Q: The target is an IS200/IS605 family transposase from Luteolibacter: MPSTHLALHIHVVFSTKDRQPLIHANWRDRLHAYLGGVAKQLEVVPEAIGGVADHVHLLLGIPATVALAPVVRGIKAVSSRWVHEEIGLTKFSWQEGYGAVSVSLPTADG

The starting nanobody, numbered sequentially, is: QVQLQESGGGLEQAGDSLRLSCAASGLTSGIYVLGWFRQAPGKEREFVAYILSPFGAIYYTNSVKGRFTISRDNAKNTVYLQMNSLKPEDTAVYYCARLDIPLYGSPRPGLSYWGQGTQVTVSS

Computed backbone of the complex, before any changes:
């Protein structure tokens, strides 16, 4: 069965618990790479990923038939476990909730 | 290079309004957020509002929704923060910032650019 050629482009943002600046620069790029890997395992396309010490931004290509909430929940759960196990920061957790907005592909007036 | 300069800070009374401006220059293309962060005394820096470029999506932190409005004048390369119904808890240094969101798989790290900050003080 062919995948739909239509995908939603969704900007997702979520932050560390109480916006604590826990995502230190020396492992931040590793976290962003890991988030993208988890997204791929959940059958979504990581288009752009960034952030600072207290939050992350993900631009995801999501098939129109995929519900966003389970995807974000999975990304948060798996990445929190990764931070505990690989980074060793056992106090790390994400804040409950996330922001999301669907966006269109960039236009030429960029 | 990317340069950001804030203006418009000051002393206000609770319930008043204030408009901050951020003159941006040297903006390069890419996916980024451009907007406002603040840091109150003794607290961590937090985002306030930003615009996702080039898509135009706007985000607000919950404590300012309905009171603050972010906008951008592309012709002037200026981002504004209209702050209405000010409260003492809005007292902070407000920073204009650009945070890059790199394409996934890119070898380049995301860069951030920050203005010098402008003080907003709201007395009861």
């Amino acid at each position: 069965m062919p995948s739909t050629h239509l995908a939603l482009h969704i900007h997702v943002v979520f932050s560390t618990k109480d916006r604590q600046p826990l995502i230190h620069a020396n492992w931040r790029d590793r976290l962003h790479a890991y988030l993208g890997g988890v997204a791929k395992q959940l059958e979504v396309v990581p288009e752009a990923i960034g952030g600072v010490a207290d939050h992350v931004h993900l631009l995801l290509g999501i098939p129109a038939t995929v519900a966003l909430a389970p995807v974000v929940r999975g990304i948060k759960a798996v990445s929190s476990r990764w931070v505990h196990e690989e980074i060793g920061l056992t106090k790390f957790s994400w804040q409950e909730g996330y922001g999301a907005v669907s966006v269109s592909l960039p236009t030429a007036d960029g | 290079q990317v340069q950001l300069q804030e203006s418009g800070g000051g002393l206000e009374q609770a319930g008043d309004s204030l408009r901050l401006s951020c003159a941006a220059s040297g903006l390069t293309s890419g996916i980024y957020v451009l907007g406002w962060f603040r840091q109150a005394p003794g607290k961590e820096r937090e985002f306030v509002a930003y615009i996702l470029s080039p898509f135009g999506a706007i985000y607000y932190t919950n404590s300012v929704k309905g009171r603050f409005t972010i906008s951008r004048d592309n012709a002037k390369n200026t981002v504004y923060l209209q702050m209405n119904s000010l409260k003492p808890e809005d007292t902070a240094v407000y920073y204009c910032a650009r945070l890059d969101i790199p394409l996934y798989g890119s070898p380049r790290p995301g860069l951030s650019y920050w203005g010098q900050g402008t003080q907003v003080t709201v007395s009861s």

A: All structures and binding outcomes here are computed predictions, not measurements.

Q: Binder Y59 hydrogen-bonds to target H11 and rests against V101, while binder P102 pairs backbones with target I49. Do Y to I at position 59 and P to V at position 102 improve affinity?

A: No, predicted affinity drops, so the starting design remains the parent. No reliable pose emerges, though isoleucine cannot supply tyrosine's side-chain hydrogen bonds.

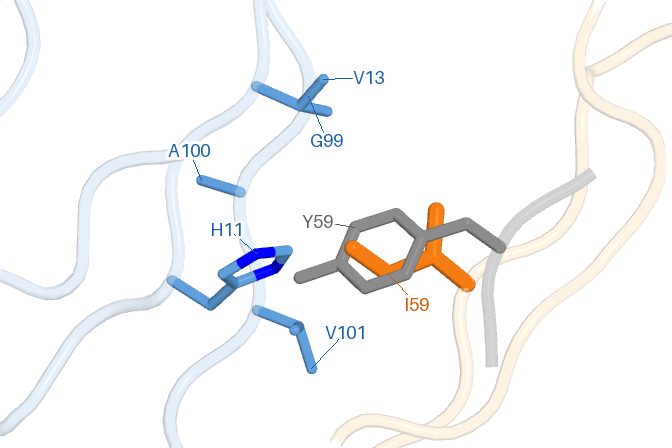
Y to I at position 59 near target H11 and V101, with the old side chain gray, the new orange and target residues blue. In every panel, a dashed line is a polar contact in that particular model; the description keeps to bonds found in a majority of the models.

Q: Binder L52 touches target H11. Binder Y104 lies against target A33, G36, P46 and I49, hydrogen-bonding to the A33, G37 and E47 backbones. What happens with L to Y at position 52 and Y to W at position 104?

A: Predicted affinity falls. The binder's placement is uncertain, but either larger side chain might crowd the interface.

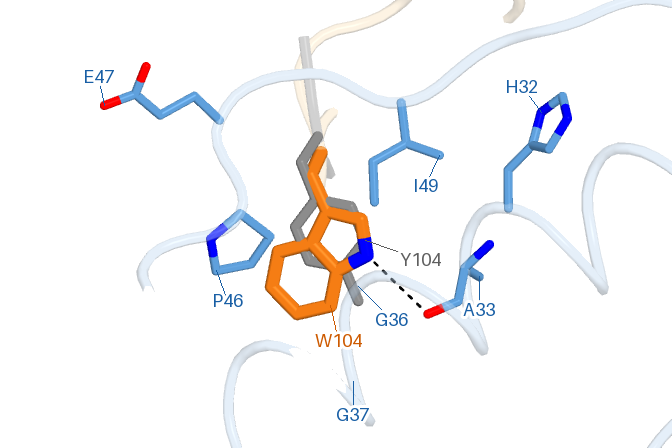
Y to W at position 104, near target A33 and G37.

Q: Binder Y50 leans on target H57. Should Y to K at position 50 boost binding, together with P to A at position 102, beside target I49?

A: No, expect a decline. There is no dependable pose, though lysine may be a poor substitute for a ring against histidine.

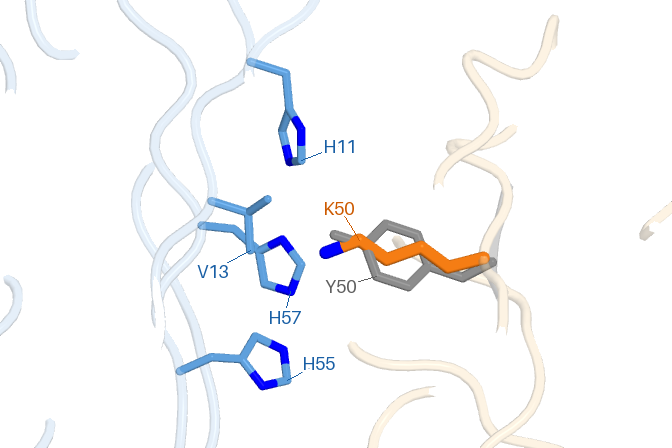
Y to K at position 50, overlaid on the parent's pose near target H57.

Q: Binder L99 touches target V52, and binder Y59 bonds to target H11. Y to F at position 59 with L to E at position 99: gain, loss, or wash?

A: A large predicted gain, making this the parent. Binder E99 hydrogen-bonds to target H55 and H57, binder F59 meets target V13 and G99, and binder Y50 picks up target H11. A carboxylate accepts hydrogen bonds from histidines as leucine cannot, which plausibly helps, but neither mutation is tested alone.

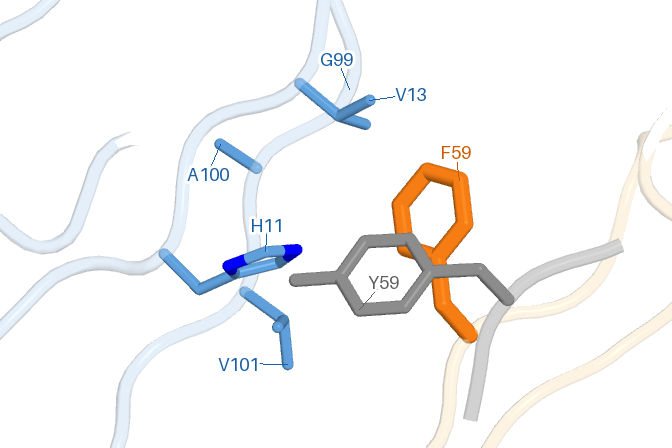
Y to F at position 59, near target V13 and G99.

Q: Binder F55 nestles against target L59, V103 and L105. Does F to L at position 55, with E to Q at position 99 beside the target histidines, beat the parent?

A: No, it is predicted to be a far poorer binder, with no settled pose. Losing the ring's surface or glutamate's charge could be responsible.

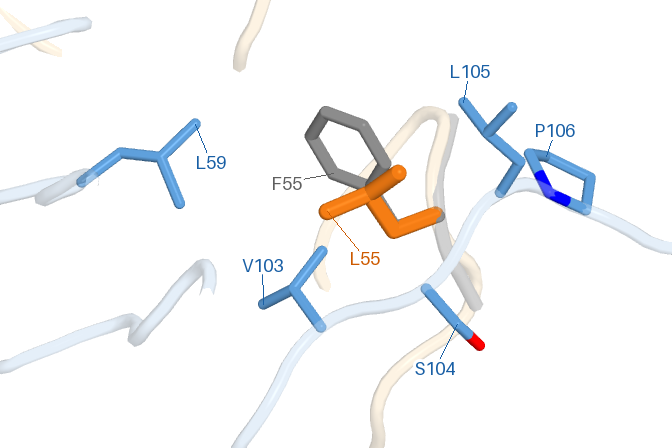
F to L at position 55, overlaid on the parent's pose near target L59 and V103.

Q: Binder P102 bonds to target I49, and binder Y104 now also touches K40 on the target helix. Before I order P to M at position 102 and Y to M at position 104, do they hurt binding?

A: Yes, predicted binding suffers badly. The contacts are unresolved, but flexible methionines may lose both proline's rigidity and tyrosine's hold on the helix.

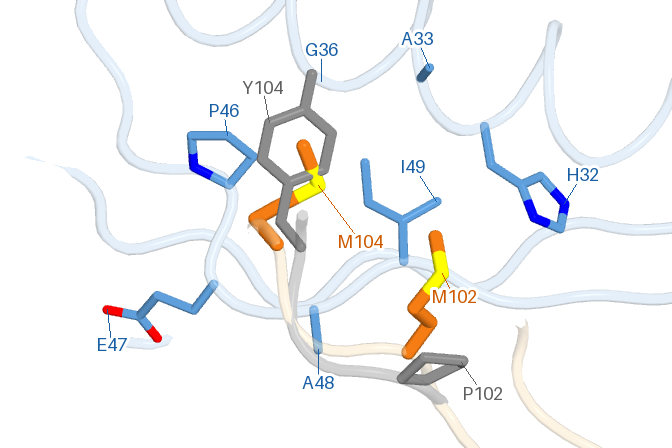
P to M at position 102 and Y to M at position 104, near target P46 and I49.

Q: Binder A57 contacts target V101, and binder D100 grazes target G50 and G51. Are A to D at position 57 and D to I at position 100 an affinity gain?

A: No, they sharply reduce predicted affinity. No clear pose forms, though a charge beside nonpolar valine could be costly.

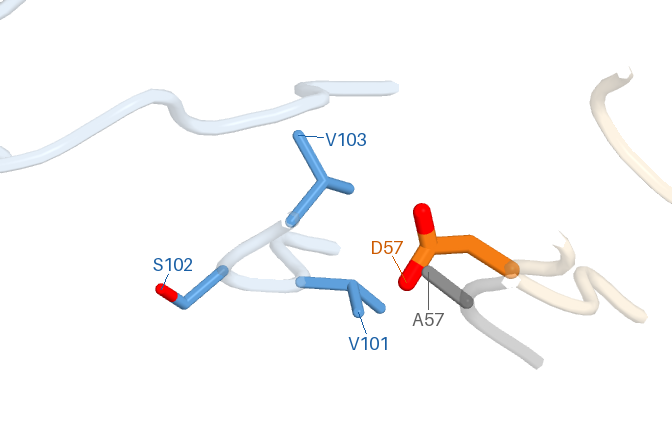
A to D at position 57, near target V101.

Q: Binder L103 brushes target E47 and A48, while binder Y104 bonds to the target helix. What follows from L to F at position 103 and Y to I at position 104?

A: Predicted affinity falls steeply. The geometry is unreliable, but isoleucine's lack of a hydroxyl may matter.

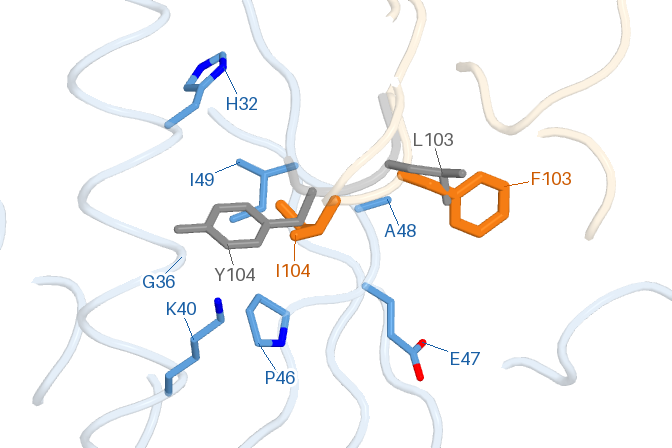
L to F at position 103 and Y to I at position 104, near target E47 and A48.

Q: Binder D100 and S112 only skim the target, around G50 to V52. Should I expect a boost from D to R at position 100 and S to L at position 112?

A: No, expect a large decline. Binder L112 settles against target V52, but binder R100 finds no lasting partner. Binder E99 trades its bond to target H57 for the G51 backbone. Target H57 gains a bond from binder Y50 and loses binder V33, while target H11 exchanges binder Y50 for F59. This reshuffling around the histidines may outweigh the added packing.

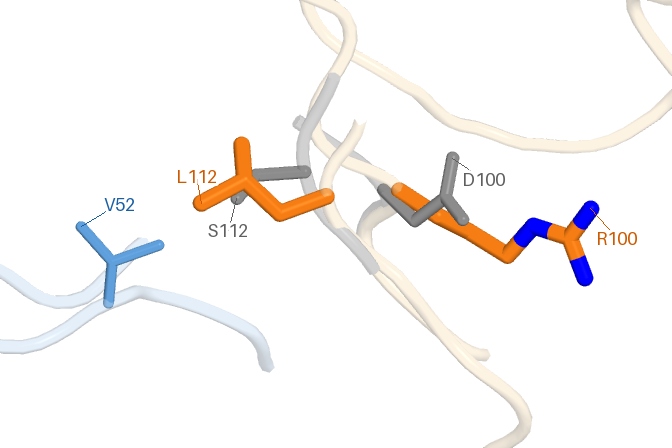
D to R at position 100 and S to L at position 112, with target V52.

Q: Binder E99 bonds to target H55 and H57, and binder I101 sits against target A48, I49 and H57. E to L at position 99 with I to V at position 101: gain, loss, or wash?

A: A large predicted loss, without a trustworthy pose. Leucine cannot make glutamate's bonds, and the shorter valine may pack less fully.

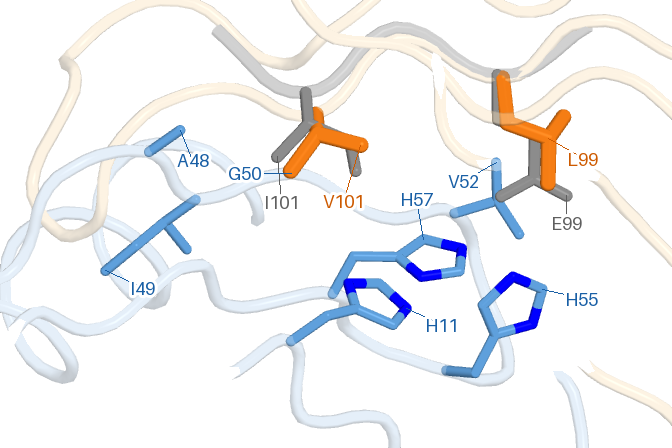
E to L at position 99 and I to V at position 101, overlaid on the parent's pose near target H55 and H57.

Q: Binder L52 touches target H11, while binder P54 has no consistent contact. Is the design with L to Y at position 52 and P to I at position 54 better than the parent?

A: No, it is modelled as much poorer. Its placement is unclear, so crowding or an altered CDR2 loop is only a guess.

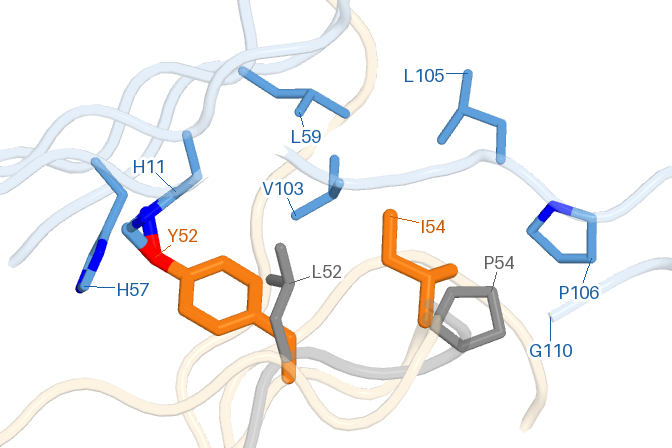
L to Y at position 52 and P to I at position 54, near target H11 and P106.

Q: Binder P102 pairs with target I49, and binder P109 just reaches target D29. Do P to V at position 102 and P to S at position 109 hurt?

A: Yes, predicted binding suffers. Yet binder V102 keeps the backbone bond, binder S109 hydrogen-bonds to target D29 and H32, and binder I101 adds target G50. These contacts don't explain the loss; perhaps the prolines help hold CDR3 in shape.

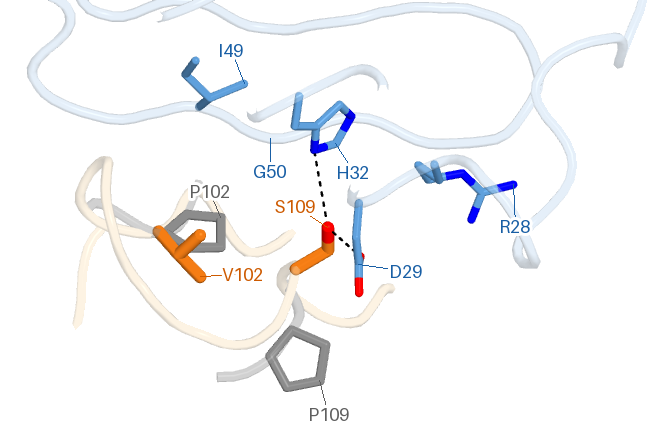
P to V at position 102 and P to S at position 109, near target I49 and D29.

Q: Binder P54 lacks a stable partner, whereas binder Y104 bonds to target A33 and G37. Do P to E at position 54 and Y to W at position 104 raise affinity?

A: No, computed affinity drops heavily, with no convincing pose. Tryptophan is aromatic but may not fit where tyrosine does.

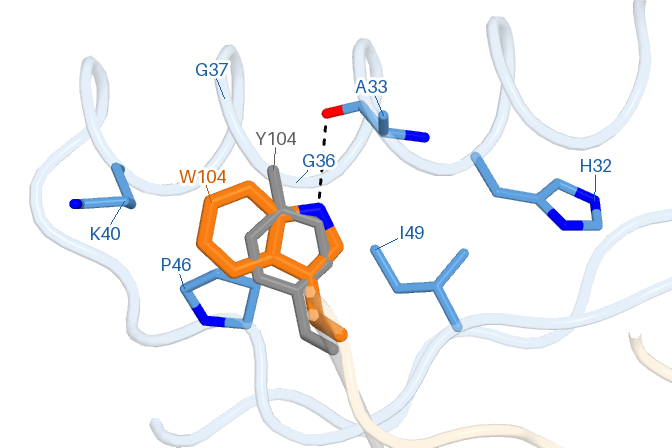
Y to W at position 104, near target G36 and K40.

Q: Binder A57 meets target V101, and binder P102 meets target I49. What happens with A to I at position 57 and P to S at position 102?

A: Predicted affinity falls a long way. No contacts can be trusted, but added bulk or a looser loop could contribute.

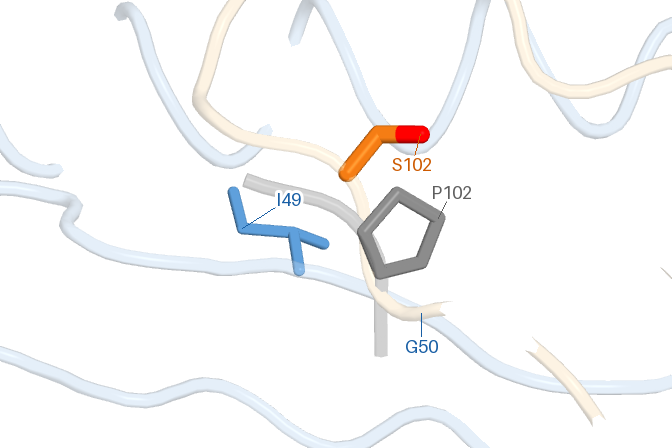
P to S at position 102, near target I49 and G50.

Q: Binder F55 covers target L59, V103 and L105, and binder F59 touches target V13 and G99. Should F to Y at position 55 and F to V at position 59 boost binding?

A: Yes, a boost is predicted, and this becomes the parent. Binder Y55 keeps the ring's contacts and adds target S104, while binder V59 only grazes target H11 and V101. Broader packing at 55 may help, and a ring at 59 seems dispensable, though their effects cannot be separated.

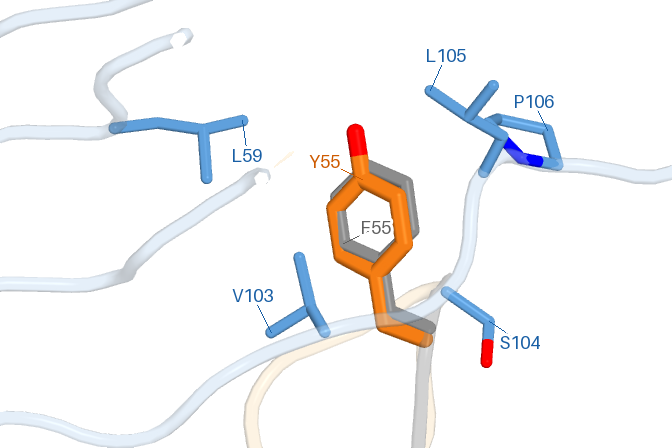
F to Y at position 55, near target V103, S104 and L105.

Q: Binder V33 touches target H57, and binder Y104 spans the target's helix and strand. V to Q at position 33 with Y to V at position 104: gain, loss, or wash?

A: A large predicted loss. Target H57 gains a hydrogen bond from binder Q33 but loses binder Y50. Binder V104 keeps the backbone bond to target E47 and lies along that strand, yet misses the helix, a plausible cost.

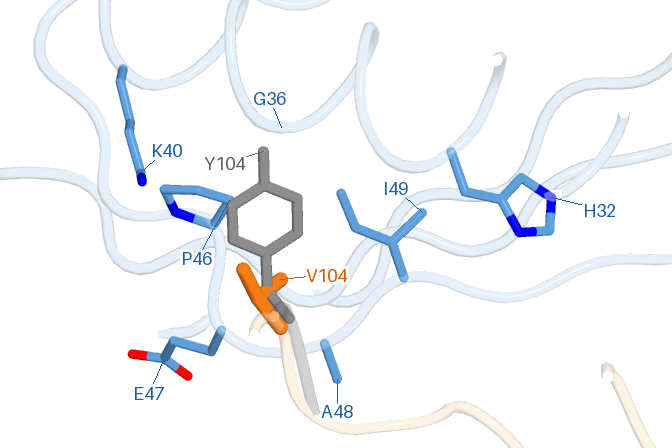
Y to V at position 104, near target P46, E47 and I49.

Q: Binder Y50 now bonds to target H11 and rests on H57, while binder L103 skims target E47 and A48. Do Y to S at position 50 and L to G at position 103 make a better binder?

A: No, a far poorer one is predicted, with no definite pose. Serine may leave a gap by the histidines, and glycine may slacken CDR3.

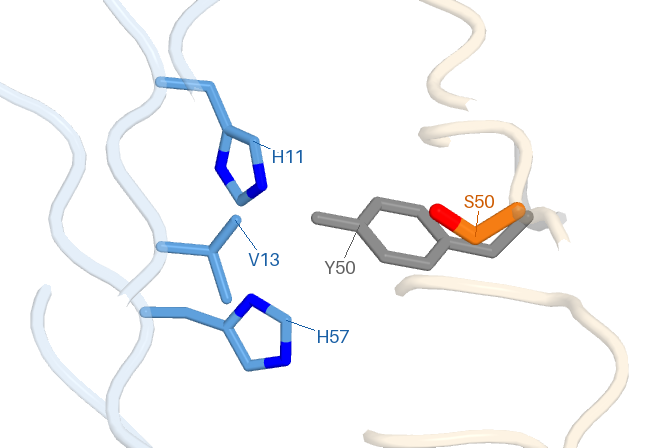
Y to S at position 50, overlaid on the parent's pose near target H11 and H57.

Q: Which design is best overall?

A: The one carrying Y55, V59 and E99, predicted to bind far better than the start: QVQLQESGGGLEQAGDSLRLSCAASGLTSGIYVLGWFRQAPGKEREFVAYILSPYGAIVYTNSVKGRFTISRDNAKNTVYLQMNSLKPEDTAVYYCAREDIPLYGSPRPGLSYWGQGTQVTVSS

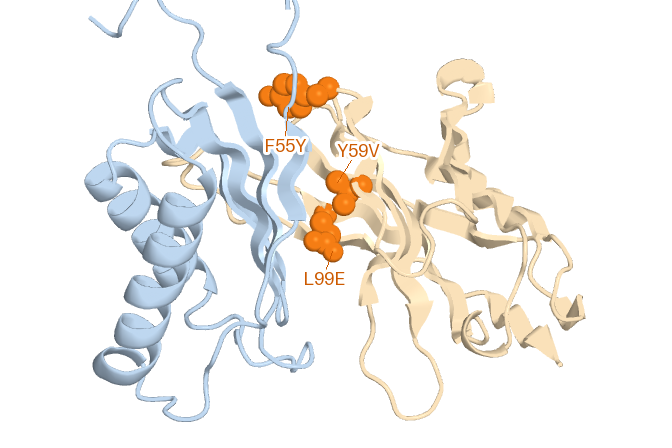
The final complex, with the target pale blue, the binder pale orange and side chains that differ from the start as orange spheres.

Q: What does this target want from a binder?

A: In CDR3, the predictions favor glutamate at 99 for target H55 and H57, isoleucine at 101 and proline at 102 along target I49, and tyrosine at 104 bridging the target's strand and helix. In CDR2, they favor tyrosine at 50 against target H11 and H57, an aromatic ring at 55 on the nonpolar patch, leucine at 52 and a small residue at 57. Position 59 tolerates valine.

The mutations all come in pairs, so these preferences are inferences. The predictions argue against replacing binder Y104, removing loop prolines, or adding peripheral contacts at the expense of those around the target histidines.